# Shaping a nanobody against a Sphingomonas plasmid stabilization protein

Target, a plasmid stabilization protein from Sphingomonas: MKLVWTGRARTDLDRVWLFLAERDIALADGVTREIQLRCDRLVEFPRIAPTVTRDIRQWSMPNIGYVVTYTIDGDQIRIRRVHHAQEDRERA

Starting nanobody: QVQLVESGGGSVQAGGSLRLSCAASGRTIDDYNLAWFRQAPGKERENVAVIFLSGELKYYAESVKGRFTISRDNAKNTVYLQMNSLKPEDTAVYYCAANDRGHWRMLKVPGMEYWGQGTQVTVSS

Folding the sequences together gives this model.
């Protein structure tokens, strides 16, 4: 399996960094690094997170408060989105 | 594999303006986070500004917020630093820098993979 970050997921991670860096630059570096290291483990355990719709999987990281959305497309694990767990509360 | 060349440095009176340019070759700037750093005599090299891959997201050091603007021109493969309201404290060698995707230590010298040769900015009172 090969891990691929989409352009949108890269932008999400940059936004996470910027948000945290306004308060604590070392925290911003640490959290974004932890998200990346966790995603690297998907190569070994591609189906660790449950599907939430169709083939989209959502992996919560409660110790840091972030959620990663990914898909498995053939031999690729594609990281689609990164967001804070509380940002996912929008209701119609 | 990207080469960076700075230009636009010089001498200016306090309150004046300068525009630095950083021309990239070998690769497009679309694939890099791009930054300006500066080093004053006897001081550590420090981050001044960062522009992320999207070109919309930017970071500024507190000492330059509101006075400096980082931007890019994809057609010219060039990054700019517009410096307004210059102060003697801004006197330094200014360096253009880049890192590849997956490098998240953007405010630190070790976090940058590619560097230009630097351009001198001197602000007199």
């Amino acid at each position: 399996m090969k891990l691929v970050w989409t352009g949108r997921a890269r932008t999400d991670l940059d936004r996470v960094w910027l948000f945290l860096a306004e308060r604590d630059i070392a925290l911003a570096d640490g959290v974004t690094r932890e998200i990346q290291l966790r995603c690297d483990r998907l190569v070994e355990f591609p189906r660790i997170a449950p599907t939430v719709t169709r083939d989209i999987r959502q992996w919560s990281m409660p110790n840091i408060g972030y959620v990663v959305t990914y898909t498995i497309d053939g031999d690729q694990i594609r990281i689609r989105r990164v967001h804070h767990a509380q940002e996912d509360r929008e209701r119609a | 594999q990207v080469q960076l060349v700075e230009s636009g440095g010089g001498s200016v009176q306090a309150g004046g303006s300068l525009r630095l340019s950083c021309a990239a070759s070998g690769r497009t700037i679309d694939d890099y986070n791009l930054a300006w750093f500066r080093q004053a005599p006897g001081k550590e090299r420090e981050n001044v500004a960062v522009i992320f891959l999207s070109g919309e997201l930017k970071y500024y050091a507190e000492s330059v917020k509101g006075r400096f603007t980082i931007s890019r021109d994809n057609a010219k493969n060039t990054v700019y630093l517009q410096m307004n309201s210059l102060k003697p404290e801004d006197t330094a060698v200014y360096y253009c820098a880049a890192n590849d995707r997956g490098h998240w230590r953007m405010l630190k010298v070790p976090g940058m993979e590619y560097w230009g040769q630097g351009t001198q900015v001197t602000v007199s009172s």

The target site was mostly helical, with hydrophobic Leu13, Trp17, Leu18 and Ile25 among charged residues such as Arg10, Asp14, Asp29 and Arg33. The binder met it through two loops, CDR2 (Phe52, Leu57, Tyr59) and CDR3 (including Leu107). Numbering is sequential along each chain, not by antibody convention.

All structures and outcomes here are computed predictions, untested by experiment.

## Trial 1: Positions 52 and 101

Glutamate in place of Phe52, with tyrosine in place of Arg101, scored below the starting design. Phe52 had rested against target Asp14, Trp17 and Leu18, while Arg101 only grazed target Arg10. The variant could not be placed reliably, perhaps because glutamate removed a ring and set negative charge beside an aspartate.

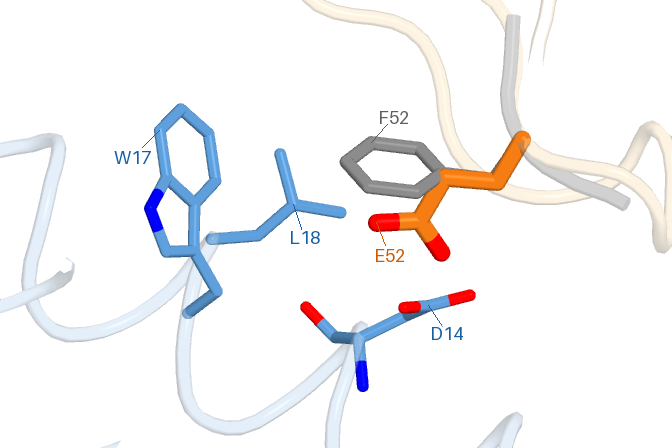
Glutamate (orange) in place of Phe52 (gray), overlaid on the earlier pose, with target Asp14, Trp17 and Leu18 (blue). Throughout, dashed lines are the polar contacts of just the one model drawn; the text follows the consensus of the predictions, so the two can differ.

## Trial 2: Positions 57 and 106

Isoleucine in place of Leu57 and glutamate in place of Met106 were together expected to hurt. Leu57 had covered target Asp14, Arg15 and Leu18, and Met106 had brushed target Trp17. No dependable complex emerged; altered branching or charge near the tryptophan could have been responsible.

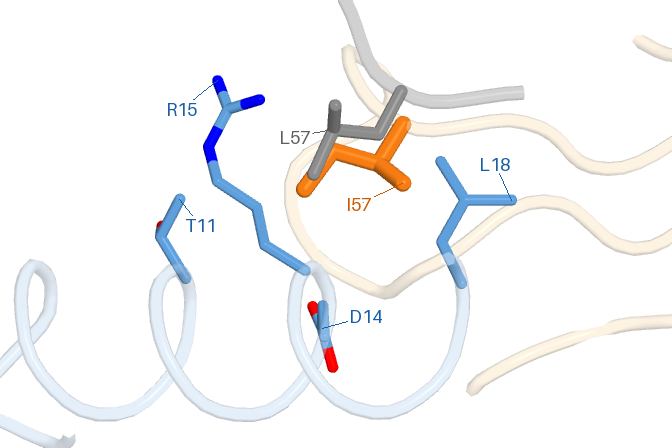
Isoleucine in place of Leu57, with target Asp14, Arg15 and Leu18.

## Trial 3: Positions 52, 57, 104 and 106

This variant had tyrosine in place of Phe52, glutamate in place of Leu57, leucine in place of Trp104 and isoleucine in place of Met106. It scored below the start, and its placement was uncertain. Trp104 and Met106 had made only light contact, so suspicion fell on CDR2, particularly glutamate near target Asp14.

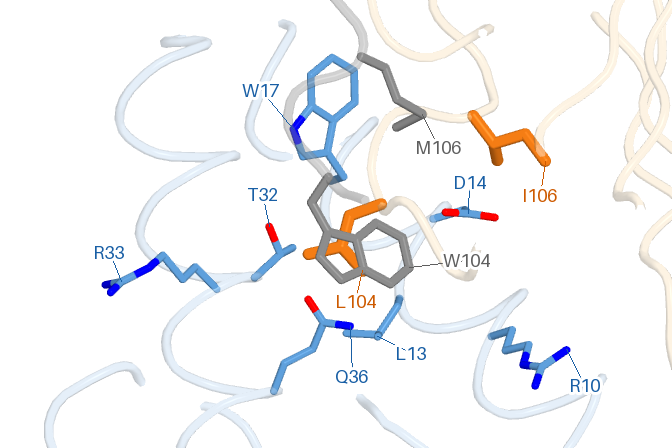
Leucine in place of Trp104 and isoleucine in place of Met106, with target Trp17, Thr32 and Arg33.

## Trial 4: Positions 52 and 105

With isoleucine in place of Phe52 and glycine in place of Arg105, the design scored below the start. No clear binding geometry resulted. Isoleucine may have covered target Trp17 and Leu18 less well, and although Arg105 had only skimmed target Asp29, glycine could have loosened CDR3.

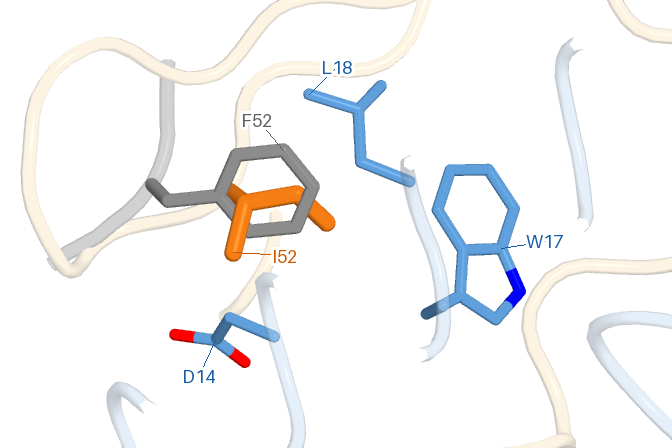
Isoleucine in place of Phe52, with target Asp14, Trp17 and Leu18.

## Trial 5: Positions 53 and 104

Arginine in place of Leu53, with tyrosine in place of Trp104, scored above the start and became the running best. Both old side chains had hardly reached the target. Tyr104 now lay against target Arg33 and hydrogen-bonded to it, while Arg53 met target Arg10 despite their like charges. Either new contact could explain the gain.

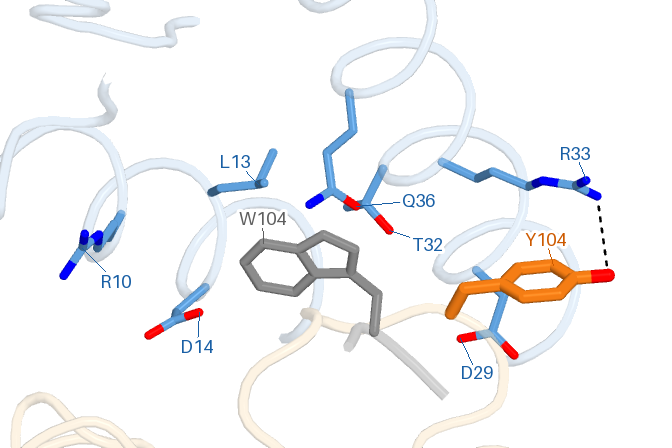
Tyrosine in place of Trp104, with target Asp29, Thr32 and Arg33.

## Trial 6: Positions 33 and 103

Valine in place of Asn33 and isoleucine in place of His103 were jointly expected to hurt. Position 33, in CDR1, made no steady contact either way. Ile103 kept histidine's packing against target Leu13, Asp14 and Trp17 and added Thr32, but lost the hydrogen bond to Asp14. Binder Tyr59 also left target Leu18. These losses may have outweighed a new salt bridge from binder Arg53 to target Asp14.

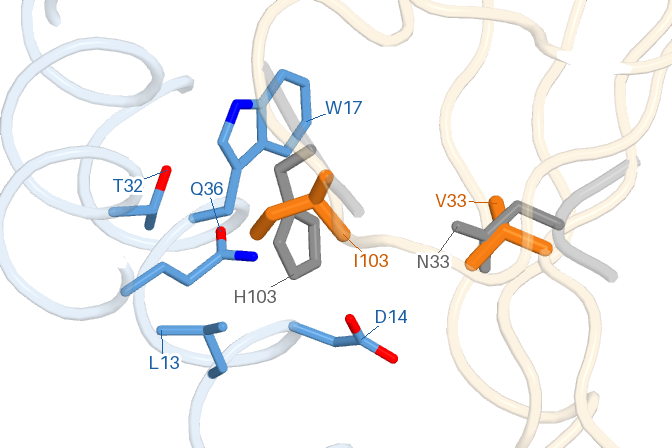
Isoleucine in place of His103 and valine in place of Asn33, with target Leu13, Asp14 and Trp17.

## Trial 7: Positions 104 and 107

Threonine in place of Tyr104, with phenylalanine in place of Leu107, scored far below the running best. The model settled on no convincing arrangement. Threonine was possibly too short to reach target Arg33, and phenylalanine too bulky for leucine's place against target Trp17 and Ile25.

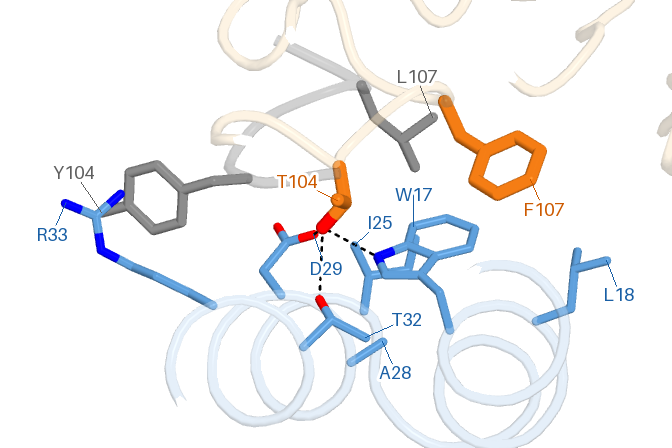
Threonine in place of Tyr104 and phenylalanine in place of Leu107, with target Trp17, Ile25 and Arg33.

## Trial 8: Positions 57 and 104

Putting phenylalanine in place of Leu57 and arginine in place of Tyr104 was expected to hurt. The new contacts could not be read reliably. A ring may have crowded target Arg15 and Leu18, while arginine brought like charge toward target Arg33, formerly tyrosine's hydrogen-bond partner.

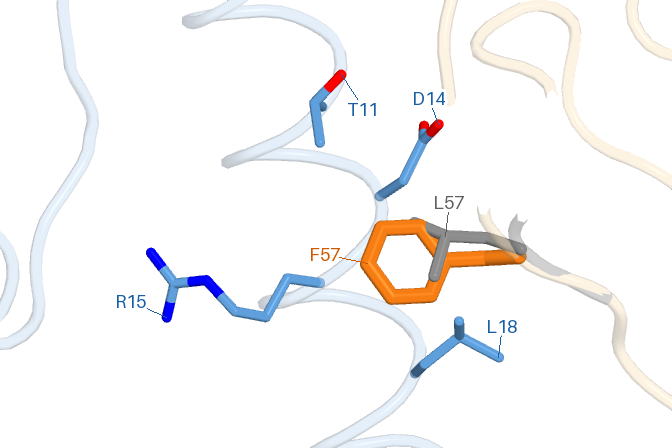
Phenylalanine in place of Leu57, with target Asp14, Arg15 and Leu18.

## Trial 9: Positions 59 and 105

A variant with isoleucine in place of Tyr59 and serine in place of Arg105 scored far below the running best, and its orientation was doubtful. Tyr59 had lain across target Trp17 and Leu18, so losing its ring was a plausible cause, though the change at 105 could also have mattered.

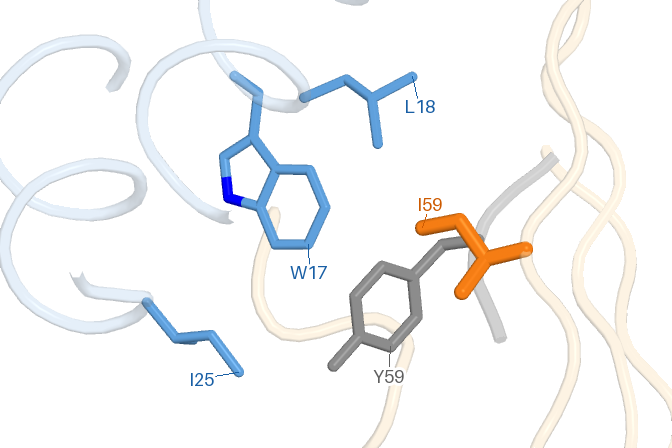
Isoleucine in place of Tyr59, with target Trp17, Leu18 and Ile25.

## Trial 10: Positions 33 and 54

Valine in place of Asn33 and aspartate in place of Ser54 were together expected to help, and both were carried forward. Ser54 had only brushed target Thr11 and Asp14, whereas Asp54 packed against Thr11. Val33 made no steady contact, but binder Arg53 again gained its salt bridge to target Asp14. That bridge appeared in both trials introducing Val33, suggesting an indirect influence.

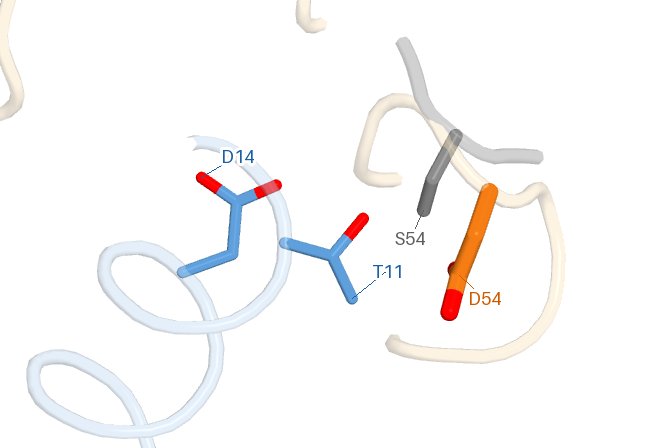
Aspartate in place of Ser54, with target Thr11 and Asp14.

## Trial 11: Positions 106 and 110

Proline in place of Met106, with serine in place of Pro110, scored about level with the running best and was not kept. Met106 by now packed against target Trp17, and proline did likewise. Position 110 stayed out of steady contact. Binder Arg105 settled against target Asp29, without evident net benefit.

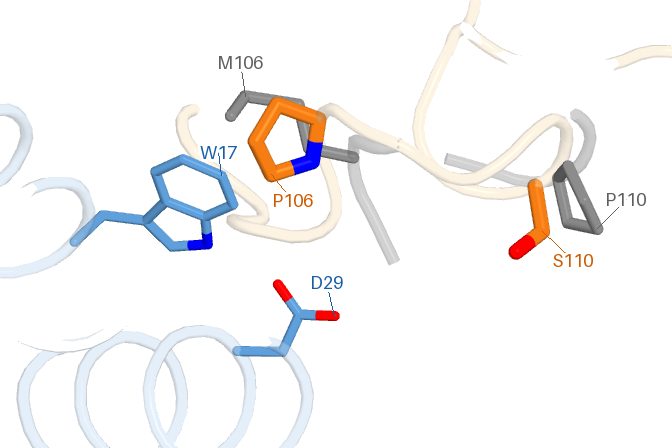
Proline in place of Met106 and serine in place of Pro110, with target Trp17 and Asp29.

## Trial 12: Positions 101 and 102

Leucine in place of both Arg101 and Gly102 scored below the running best. Both old residues had grazed target Gln36. Leu101 made no steady contact, while Leu102 reached target Trp5, Leu13 and Gln36. The added packing did not explain the decline.

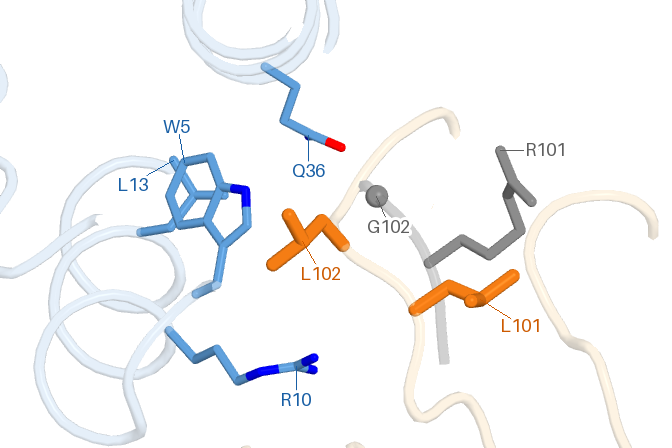
Leucine in place of Gly102 and Arg101, with target Trp5, Leu13 and Gln36.

## Trial 13: Positions 100, 102, 103 and 106

CDR3 received leucine in place of Asp100, proline in place of Gly102, isoleucine in place of His103 and proline in place of Met106. The combination scored far above the running best and replaced it.

Leu100 gained a backbone hydrogen bond to target Arg10, and Pro102 nestled against target Trp5, Arg10 and Gln36. Ile103 kept histidine's packing, losing the hydrogen bond to target Asp14 but gaining a backbone one to Gln36. Pro106 stayed on target Trp17. Elsewhere, binder Arg105 met target Asp29, and binder Leu57 left target Asp14.

Proline restricts the backbone, so the loop may have been held in a complementary shape. No single change could take the credit, and Ile103 and Pro106 had each appeared earlier in variants that brought no gain.

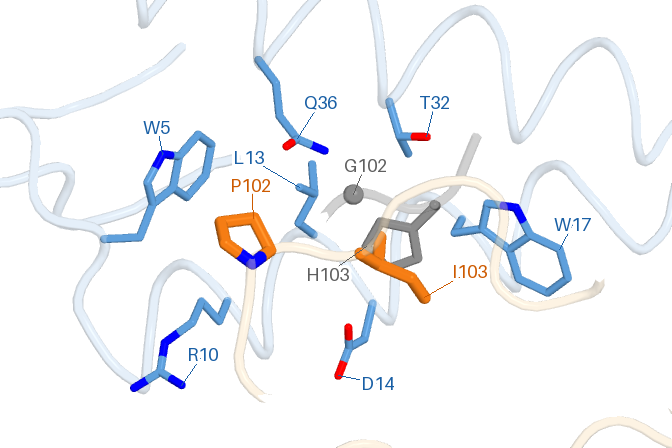
Isoleucine in place of His103 and proline in place of Gly102, with target Trp5, Leu13, Trp17 and Gln36.

## Trial 14: Positions 103 and 106

Histidine in place of Ile103, with isoleucine in place of Pro106, was expected to hurt greatly. His103 kept target Trp17 and the backbone bond to Gln36 but lost Leu13, Asp14 and Thr32. Ile106 still touched target Trp17. Histidine may have fitted the remodelled loop poorly, or the loop may have needed proline's constraint.

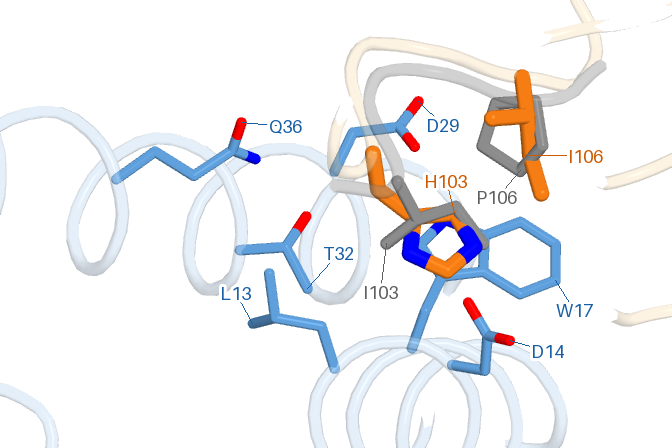
Histidine in place of Ile103 and isoleucine in place of Pro106, with target Leu13, Trp17 and Thr32.

## Trial 15: Positions 53 and 101

With glutamine in place of Arg53 and lysine in place of Arg101, the design scored far below the running best. Gln53 relieved the like-charge pairing with target Arg10 and hydrogen-bonded to it, but lost the salt bridge to Asp14. Packing against that aspartate shifted from binder Ile103 to Leu57. Position 101 only skimmed target Arg10 either way, making the lost bridge the likelier cause.

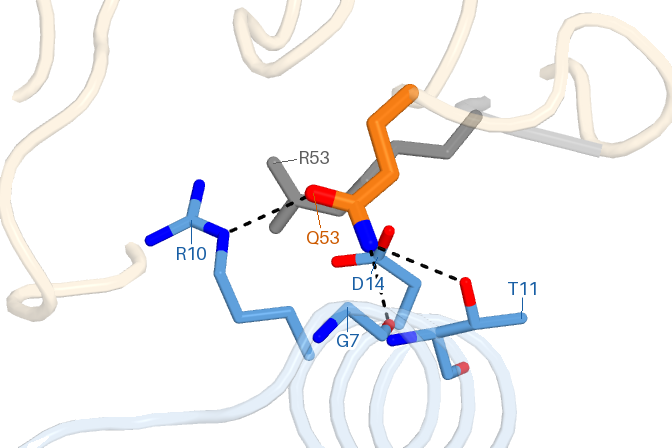
Glutamine in place of Arg53, with target Arg10 and Asp14.

## Trial 16: Positions 105 and 106

Isoleucine in place of Arg105 and serine in place of Pro106 were together expected to hurt badly. The old residues had rested on target Asp29 and Trp17 respectively, and the variant yielded no trustworthy complex. Losing charge complementarity, loop stiffness or both could account for this.

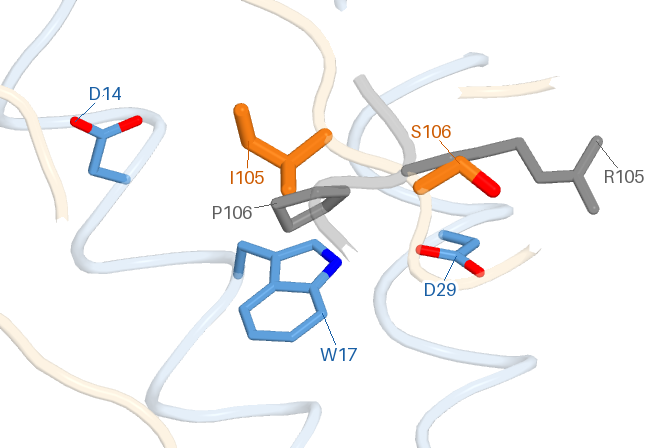
Isoleucine in place of Arg105 and serine in place of Pro106, with target Trp17 and Asp29.

## Trial 17: Positions 31, 100, 105 and 106

The changes were leucine in place of Asp31, tyrosine in place of Leu100, lysine in place of Arg105 and tyrosine in place of Pro106. Together they scored far below the running best. Tyr100 and Tyr106 hydrogen-bonded to target Arg10 and Asp14 respectively, but Leu31 made no steady contact and Lys105 scarcely reached target Asp29. Binder Ile103 lost target Leu13, Asp14 and Trp17, possibly displaced by Tyr106. The new contacts apparently could not compensate.

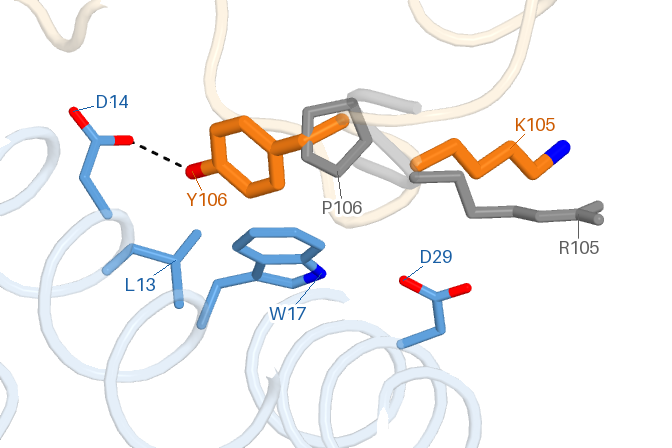
Tyrosine in place of Pro106 and lysine in place of Arg105, with target Asp14, Trp17 and Asp29.

## Trial 18: Positions 100 and 104

Asparagine in place of Leu100, with isoleucine in place of Tyr104, scored roughly even with the running best and was not kept. Asn100 retained the backbone bond to target Arg10 and hydrogen-bonded through its side chain too. Ile104 lost target Arg33 and only grazed Gln36. Gain and loss may have cancelled.

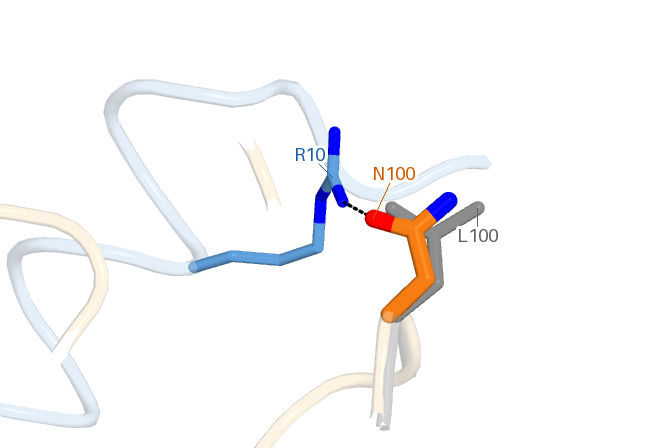
Asparagine in place of Leu100, with target Arg10.

## What this target wants from a binder

The best design came from trial 13 and scored far above the start. Its changes were Val33, Arg53, Asp54, Leu100, Pro102, Ile103, Tyr104 and Pro106.

Final nanobody: QVQLVESGGGSVQAGGSLRLSCAASGRTIDDYVLAWFRQAPGKERENVAVIFRDGELKYYAESVKGRFTISRDNAKNTVYLQMNSLKPEDTAVYYCAANLRPIYRPLKVPGMEYWGQGTQVTVSS

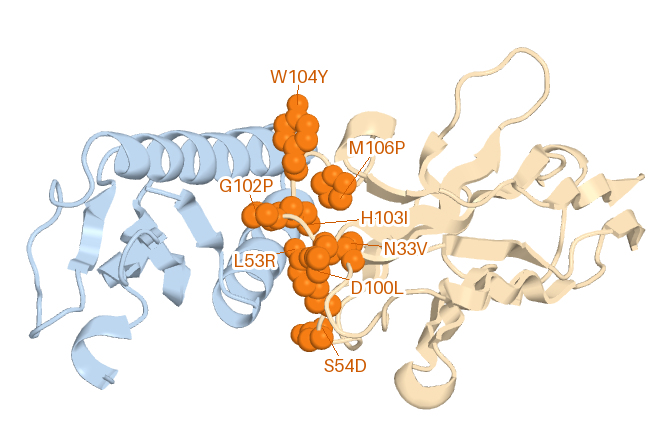
The final complex, target pale blue and binder pale orange, with changed side chains as orange spheres.

The predictions favor hydrophobic cover around target Trp17 and Leu18: aromatic rings at binder positions 52 and 59, and leucines at 57 and 107. In CDR3 they favor Ile103 against target Leu13 and Trp17, in combination with prolines at 102 and 106 and backbone hydrogen bonds to target Arg10 and Gln36.

Around this core they favor complementary charges. In the final model, binder Arg53 and Asp54 formed salt bridges with target Asp14 and Arg15 respectively, and binder Arg105 lay against target Asp29. Binder Tyr104 suited target Arg33, although positions 100 and 104 tolerated a joint replacement.

Because changes came in groups, each warning is an inference. The predictions argue against glutamate at binder positions 52 or 57, removing the CDR2 rings or the arginines at 53 and 105, and bulky aromatics at 106 or 107.